# A nanobody against a DUF3263 domain-containing protein

The surface covered by the nanobody comprised a glycine-rich loop and the neighboring helices of a DUF3263 domain-containing protein from Mycobacteriales. It offered hydrophobic side chains, exposed backbone and several arginines. All structures and binding effects here were model predictions, and experiments might show otherwise.

Target sequence: MDTHAGSKLDEMVDFEAKWYRLGGGPSDEIHDRFGMSDRTFFTELNDLMSDGAKFGEIAPEELAVMRAVIRRRLWLAR

Starting nanobody: QVQLQESGGGLVQAGGSLRLSCAASGNTFGIEAMGWYRQAPGKEREFVASIYLDGITYYADSVKGRFTISRDNAKNTVYLQMNSLKPEDTAVYYCAVFKREGGSSGSFKFYWGQGTQVTVSS

Computed backbone of the complex, before any changes:
């Protein structure tokens, strides 16, 4: 059963799905839409990537790109 | 500040080919990826293709096998070879650059070109 936290994570996934193929979500849009820092946003997405279930419609090779982008953004946001 | 100059658009018959170019100038330090989006009238801007600094590429499903993205890092220029063009490919094509900005915290911004029209007639 989805919660408000689950719905917010779904929105974050949908948002990042539009951007990961060219570098990931722009920092100002992440802040404006989600009220989050890059660090917080990409930490939550990185944790979600461990489950795989939330990304079920994305092909494995596209998930690898998305995962790499998320990890890179986390490293740059430290 | 990054300035983007697109070229290569035009009118072509279905089945034809075009090659788009986009040159980045100004403060190009920190560019992580370059690519193309497109927008048809009445539709949202959509992703077409991208190429990262390390050479990894990605394509929208609708263009895979027909379009090829490449780059010349020395010239900060990205190219889109568009083959087997269809009327559905008709759109304004926008060059996009994903760039790391700022100091130790770093933020990431997109820079957009003004667009170049591609029209594919049947």
């Amino acid at each position: 059963m989805d919660t408000h936290a689950g719905s917010k994570l779904d929105e974050m996934v949908d948002f990042e799905a539009k951007w990961y193929r060219l570098g990931g979500g722009p920092s100002d849009e992440i802040h404006d839409r989600f009220g989050m820092s890059d660090r917080t946003f990409f930490t939550e997405l990185n944790d979600l990537m461990s489950d795989g279930a939330k990304f079920g419609e994305i092909a494995p090779e596209e998930l690898a790109v998305m995962r790499a982008v998320i990890r890179r953004r986390l490293w740059l946001a430290r | 500040q990054v300035q983007l100059q697109e070229s290569g658009g035009g009118l072509v018959q279905a089945g034809g080919s075009l090659r788009l170019s986009c040159a980045a100038s100004g403060n190009t330090f920190g560019i992580e990826a370059m690519g193309w989006y497109r927008q048809a009238p009445g539709k949202e801007r959509e992703f077409v293709a991208s190429i990262y600094l390390d050479g990894i590429t990605y394509y929208a499903d609708s263009v895979k096998g027909r379009f090829t993205i490449s780059r010349d890092n020395a010239k900060n220029t990205v190219y889109l070879q568009m083959n087997s063009l269809k009327p559905e490919d008709t759109a304004v094509y926008y060059c996009a650059v994903f760039k790391r900005e700022g100091g130790s915290s770093g933020s990431f911004k997109f820079y957009w070109g003004q667009g170049t029209q591609v029209t594919v007639s049947s």

Residues were numbered sequentially along each chain, without an antibody numbering scheme. Each variant was built on and compared with the parent sequence, meaning the best design up to that point. The starting nanobody could not be placed reliably on the target.

## CDR3 and the glycine-rich loop

L53W + F98M was predicted to boost binding greatly. The nanobody now took up a defined position, with Met98 in CDR3 against target Trp19, Leu22 and Pro26, while Trp53 in CDR2 made no consistent contact. Flexible methionine may have fitted this hydrophobic patch better than a rigid ring, although neither mutation was tested alone. This variant became the parent sequence.

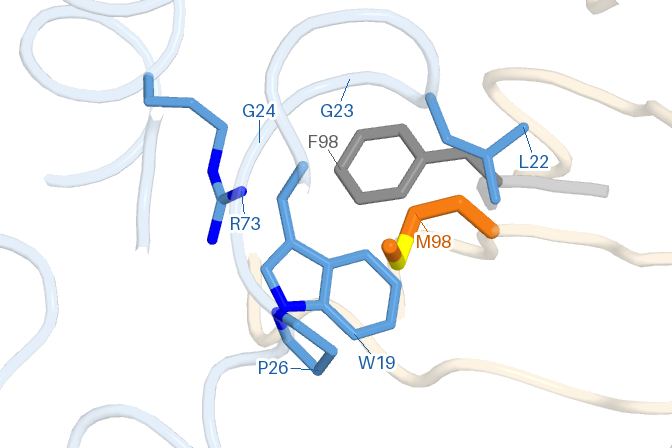
F98M near target Trp19, Leu22 and Pro26, with the old side chain in gray, the new one in orange and target residues in blue. The close-ups each come from a single predicted structure, whose polar contacts are dashed; the text follows the consensus of the predictions, so the two can differ.

With S107T + F108R + F110W, predicted binding was far weaker, and the complex was no longer well defined. In the parent sequence, binder Phe108 had lain against target Arg73 and Leu76 and hydrogen bonded through its backbone to Ser27, which binder Ser107 only grazed. Binder Phe110 had covered target Trp19, Leu22 and Pro26. A positive charge beside Arg73 or an oversized ring at 110 could each have disrupted this arrangement.

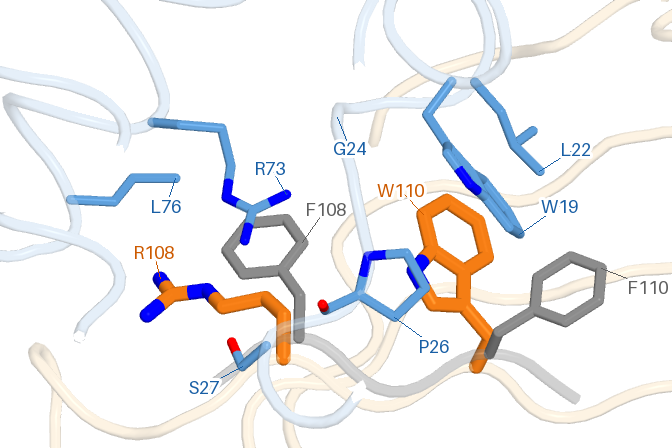
F108R and F110W with target Trp19, Leu22, Pro26, Ser27, Arg73 and Leu76.

A33L + Y58E + F108Q was strongly disfavored by the calculation. Binder Leu33 still met target Leu22, and Gln108 kept the bonds to target Ser27 but lost Leu76. Glu58 traded tyrosine's packing against target Arg21 and Val65 for a salt bridge to Arg21, and binder Asp54 gained one to target Arg72. Meanwhile, binder Tyr52 lost its hydrogen bonds to the backbone of target Tyr20 and Gly23. Exposed charge pairs were probably poor compensation for that hold on the loop.

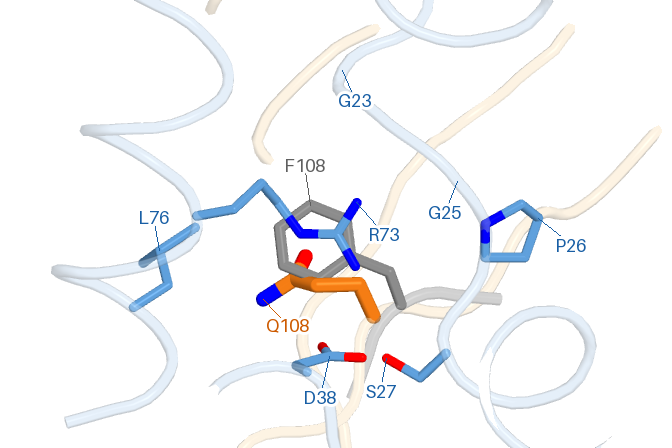
F108Q beside target Ser27, Arg73 and Leu76.

F108I + F110L left predicted binding essentially unchanged, and the parent sequence was kept. Binder Ile108 retained target Ser27 and Arg73 while giving up Leu76, and Leu110 retained Trp19 and Pro26 while giving up Leu22. New contacts from binder Tyr37 and Trp112 to target Trp19, and from Trp53 to target Arg72, may have offset the losses. Neither CDR3 position appeared to require an aromatic ring.

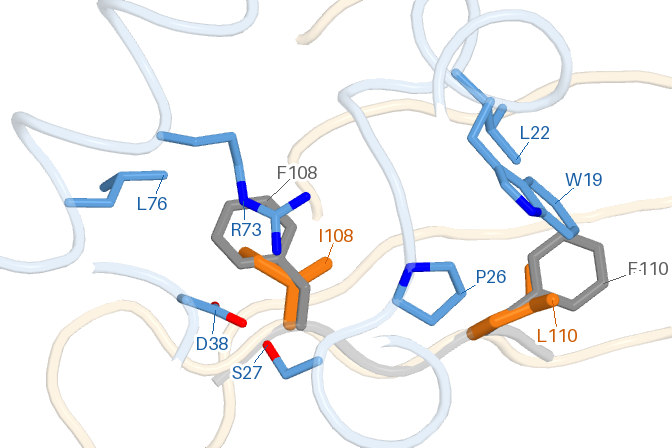
F108I and F110L with target Trp19, Leu22, Pro26, Ser27, Arg73 and Leu76.

The M34I + M98V variant was a much poorer predicted binder. Position 34 in CDR1 only skimmed target Leu22 with either side chain. Val98 still reached Leu22 but no longer Trp19 or Pro26, suggesting that a short, branched residue could not span the patch. Binder Ala33 also lost target Leu22, and Arg100 lost target Leu76.

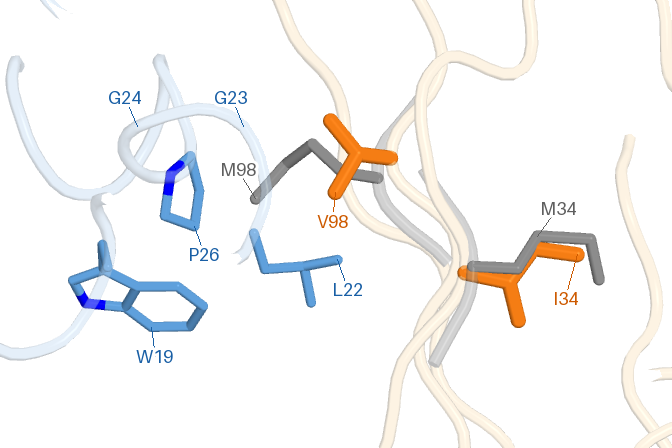
M98V and M34I near target Trp19, Leu22 and Pro26.

For M98F + S107N, predicted binding was sharply reduced. As with the starting nanobody, which also had Phe98, no reliable placement emerged. Since Trp53 was still present, this pointed toward Met98 as the source of the earlier gain, although replacing the peripheral binder Ser107 with asparagine could have contributed.

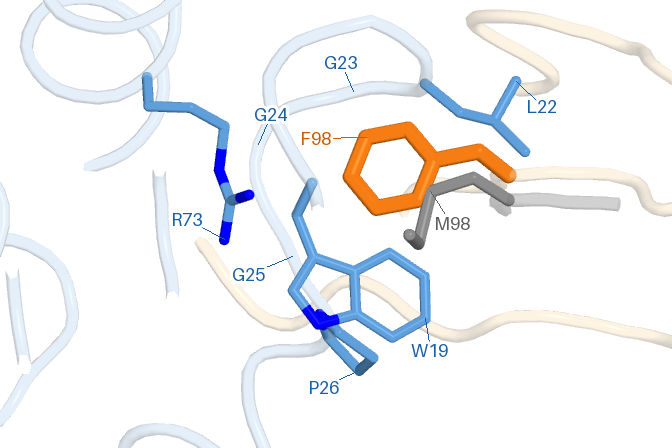
M98F beside target Trp19, Leu22, Gly23 and Pro26.

M98R + F108Y was predicted to diminish binding severely, again leaving the nanobody without a settled position. Arg98 put a charge where methionine had met the target's hydrophobic patch, and Tyr108 added a hydroxyl to the ring that had faced target Arg73 and Leu76. The charge was the more obvious chemical mismatch, but the effects could not be separated.

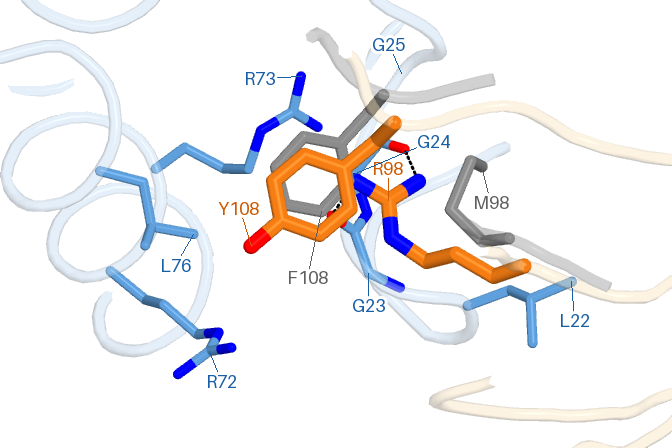
F108Y and M98R with target Leu22, Gly23, Arg73 and Leu76.

## Around target Leu76

Predicted binding was much weaker for Y52F + R100F + F108L. Binder Phe100 contacted target Leu76 as arginine had, whereas Leu108 lost Leu76 and kept Ser27 and Arg73. Phe52 in CDR2 stayed against the target loop but, lacking a hydroxyl, could not hydrogen bond to Tyr20 or Gly23. Binder Met98 also slipped off target Trp19 and Pro26. Because isoleucine had been tolerated at 108, the changes at 52 and 100 were the likelier causes.

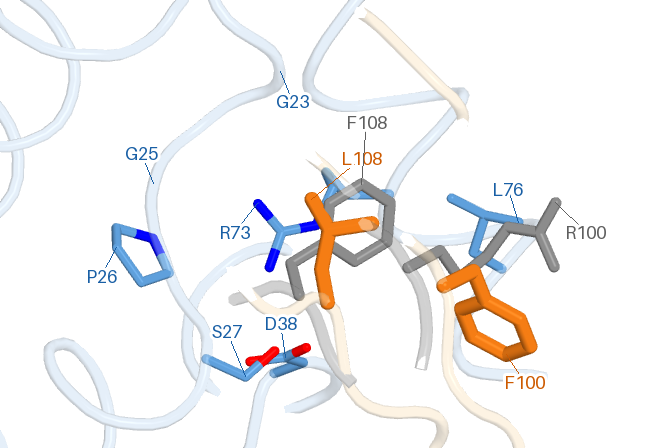
F108L and R100F near target Ser27, Arg73 and Leu76.

The calculation heavily disfavored Y59D + R100K + S104F. Binder Asp59 lost tyrosine's faint contact with target Arg21, Lys100 preserved the contact with target Leu76, and Phe104 only brushed Leu76 and Arg78. Binder Tyr37 even gained a hydrogen bond to the backbone of target Lys18. These small differences did not explain so large a drop.

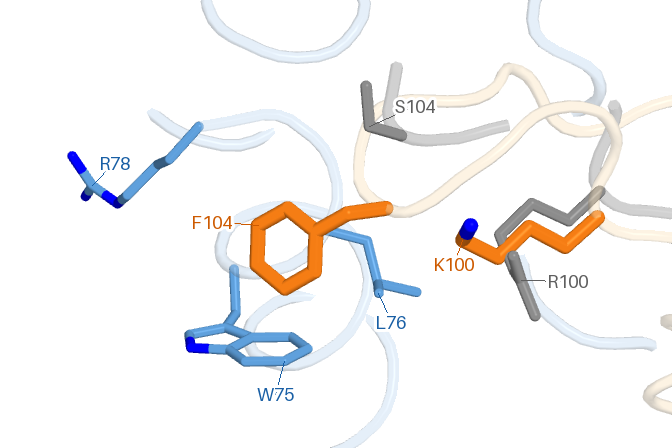
R100K and S104F beside target Trp75, Leu76 and Arg78.

R100A + S105D also gave a far poorer predicted binder. Ala100 had no lasting contact with the target, where arginine's long side chain had rested on Leu76. Asp105, like the serine before it, stayed at the fringe of target Leu76 and Ala77, and binder Met98 exchanged target Trp19 for Gly23. Every replacement of Arg100 had accompanied a large decline, though always alongside other mutations.

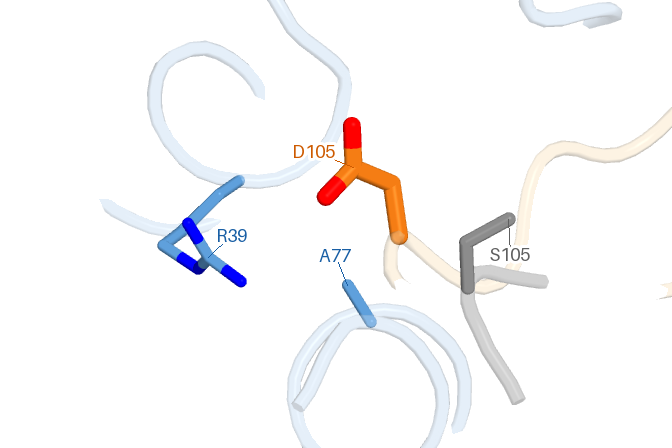
S105D with target Arg39 and Ala77.

## Around target Arg21 and Leu22

With Y58L + F110H, predicted binding was improved. Binder His110 preserved the contacts with target Trp19, Leu22 and Pro26 and added a hydrogen bond to the Gly24 backbone, plausibly a good match for a loop with exposed peptide groups. Leu58 in CDR2 met target Tyr20 and Arg21, leaving Val65 to binder Tyr52. Binder Glu32 gained target Leu76, and Trp53 gained Arg72. Tyr52 lost target Gly23 and Met98 lost Trp19, so neither contact seemed essential. The variant was adopted as the parent sequence.

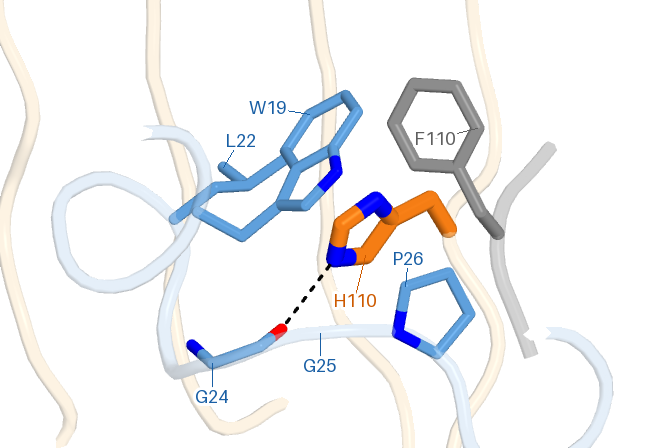
F110H beside target Trp19, Leu22, Gly24 and Pro26.

M34Y + L58N + H110L was a better predicted binder still, and it became the next parent sequence. Binder Leu110 contacted target Trp19 and Pro26 but gave up Leu22 and the Gly24 hydrogen bond, which was therefore dispensable. Asn58 kept only target Arg21, and Tyr34 remained marginal to Leu22. Elsewhere, binder Glu32 moved from target Leu76 to Arg72, Tyr52 regained contact with Gly23, and Met98 shifted from Gly23 to Pro26. The mutated residues gained no contacts, so the benefit may have come from this reseating of the interface.

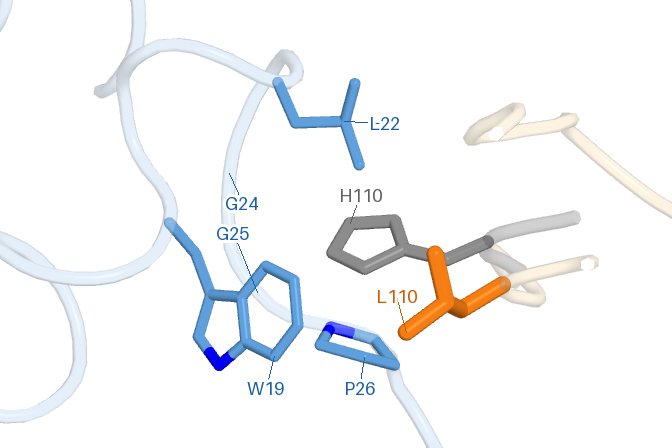
H110L near target Trp19, Leu22, Gly24 and Pro26.

G35N + L110Y was predicted to diminish binding. Where glycine had scarcely reached target Leu22, Asn35 lay against it and hydrogen bonded to its backbone. Tyr110 added contact with Leu22 and hydrogen bonds to the backbone of Leu22, Gly23 and Gly24. However, binder Ala33 lost Leu22, Glu32 returned from target Arg72 to Leu76, and the Tyr52 hydrogen bond moved from target Tyr20 to Arg21. The added bulk may have displaced better-fitting contacts.

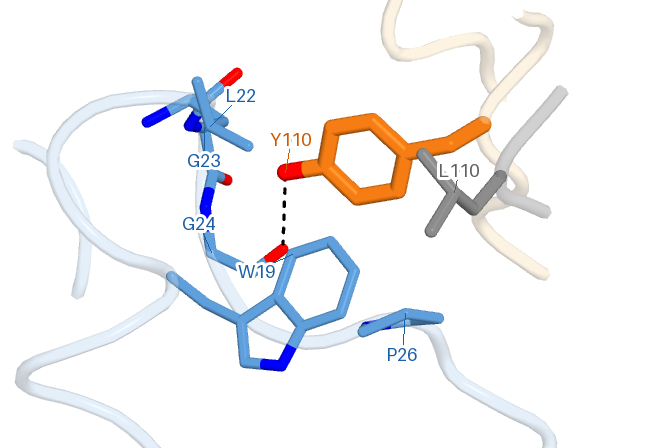
L110Y with target Trp19, Leu22, Gly23, Gly24 and Pro26.

A33V + S50D + N58W made predicted binding far weaker, and no dependable complex was obtained. In the parent sequence, binder Ala33 had met target Leu22, Ser50 had hydrogen bonded to the Arg21 backbone, and Asn58 had rested against Arg21. All were replaced by larger residues, so crowding was plausible, as was a penalty for placing aspartate's charge against the loop backbone.

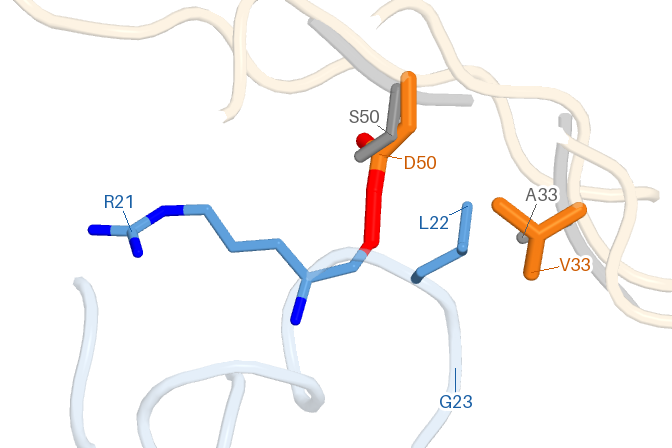
A33V and S50D beside target Arg21, Leu22 and Gly23.

## The rim at target Arg72 and Ser27

Predicted binding was about the same with W53Y + S104F + S107T, so the parent sequence stood. Binder Tyr53 kept tryptophan's contact with target Arg72 and added a hydrogen bond to it. Thr107 sat more closely against target Ser27, while Phe104 hardly reached Leu76. Their tolerance here suggested that S107T and S104F had not driven the earlier declines, although the parent sequence had since changed.

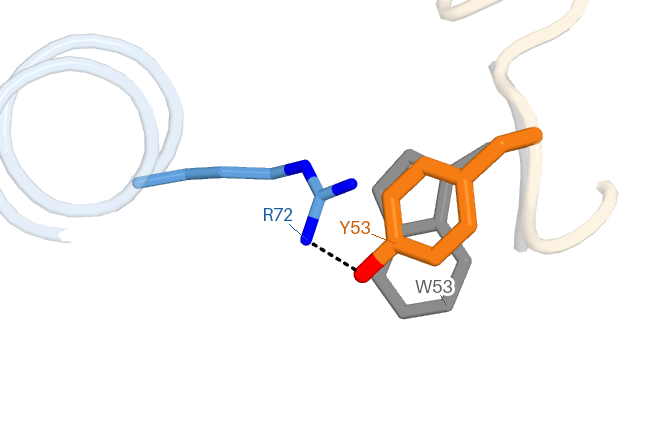
W53Y next to target Arg72.

G106I + S107T was neither favored nor disfavored by the calculation and was not carried forward. Binder Thr107 again met target Ser27, and Ile106 only grazed Asp38 and Leu76. Binder Arg100 came close to the like-charged target Arg72, which may have canceled any small gain.

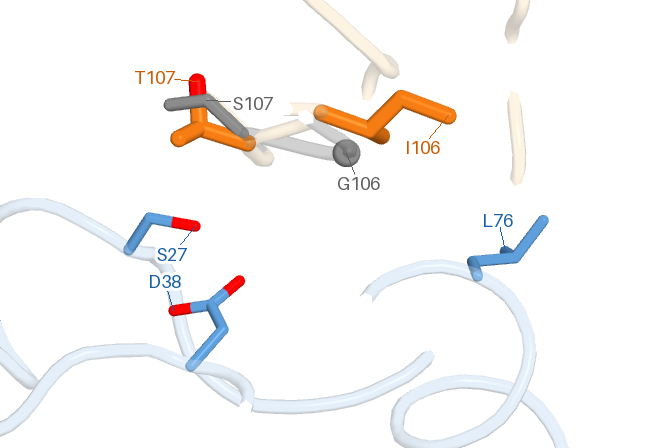
S107T and G106I with target Ser27, Asp38 and Leu76.

## The interface as a whole

The best design was the M34Y + L58N + H110L variant, which differed from the start by M34Y + L53W + Y58N + F98M + F110L. It had a confidently modelled interface and far stronger predicted binding than the starting nanobody.

Final nanobody: QVQLQESGGGLVQAGGSLRLSCAASGNTFGIEAYGWYRQAPGKEREFVASIYWDGITNYADSVKGRFTISRDNAKNTVYLQMNSLKPEDTAVYYCAVMKREGGSSGSFKLYWGQGTQVTVSS

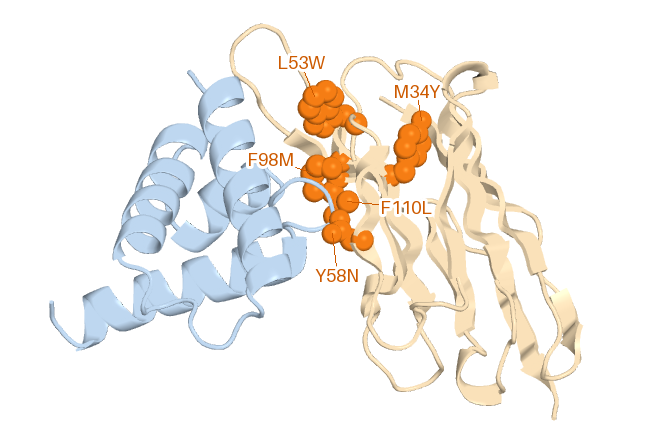
The whole final complex, with the target in pale blue, the binder in pale orange and side chains that differ from the start as orange spheres.

The predictions favored a close hydrophobic fit around target Trp19, Leu22 and Pro26. Methionine was preferred at binder position 98, and leucine, histidine or phenylalanine served at 110, with framework Tyr37 also meeting Leu22. The target's loop backbone was best matched by the hydroxyls of binder Ser50 and Tyr52, bonded to Arg21 and Tyr20 respectively. Binder Phe47 and Asn58 lay against Arg21, and small residues were favored at 33 and 35.

Toward the helices, the predictions favored phenylalanine or isoleucine at binder position 108, against target Arg73 and with its backbone bonded to Ser27. They also favored retaining binder Arg100 against target Leu76. Target Arg72 was met by a salt bridge from binder Glu32 and by tryptophan or tyrosine at 53.

The changes to avoid, inferred from combined mutations, were a short, aromatic or charged residue at 98, a strongly polar one at 108, loss of the Tyr52 hydroxyl and extra bulk around the target loop. Added hydrogen bonds or salt bridges did not reliably improve predicted binding, particularly when they came at the expense of the existing fit.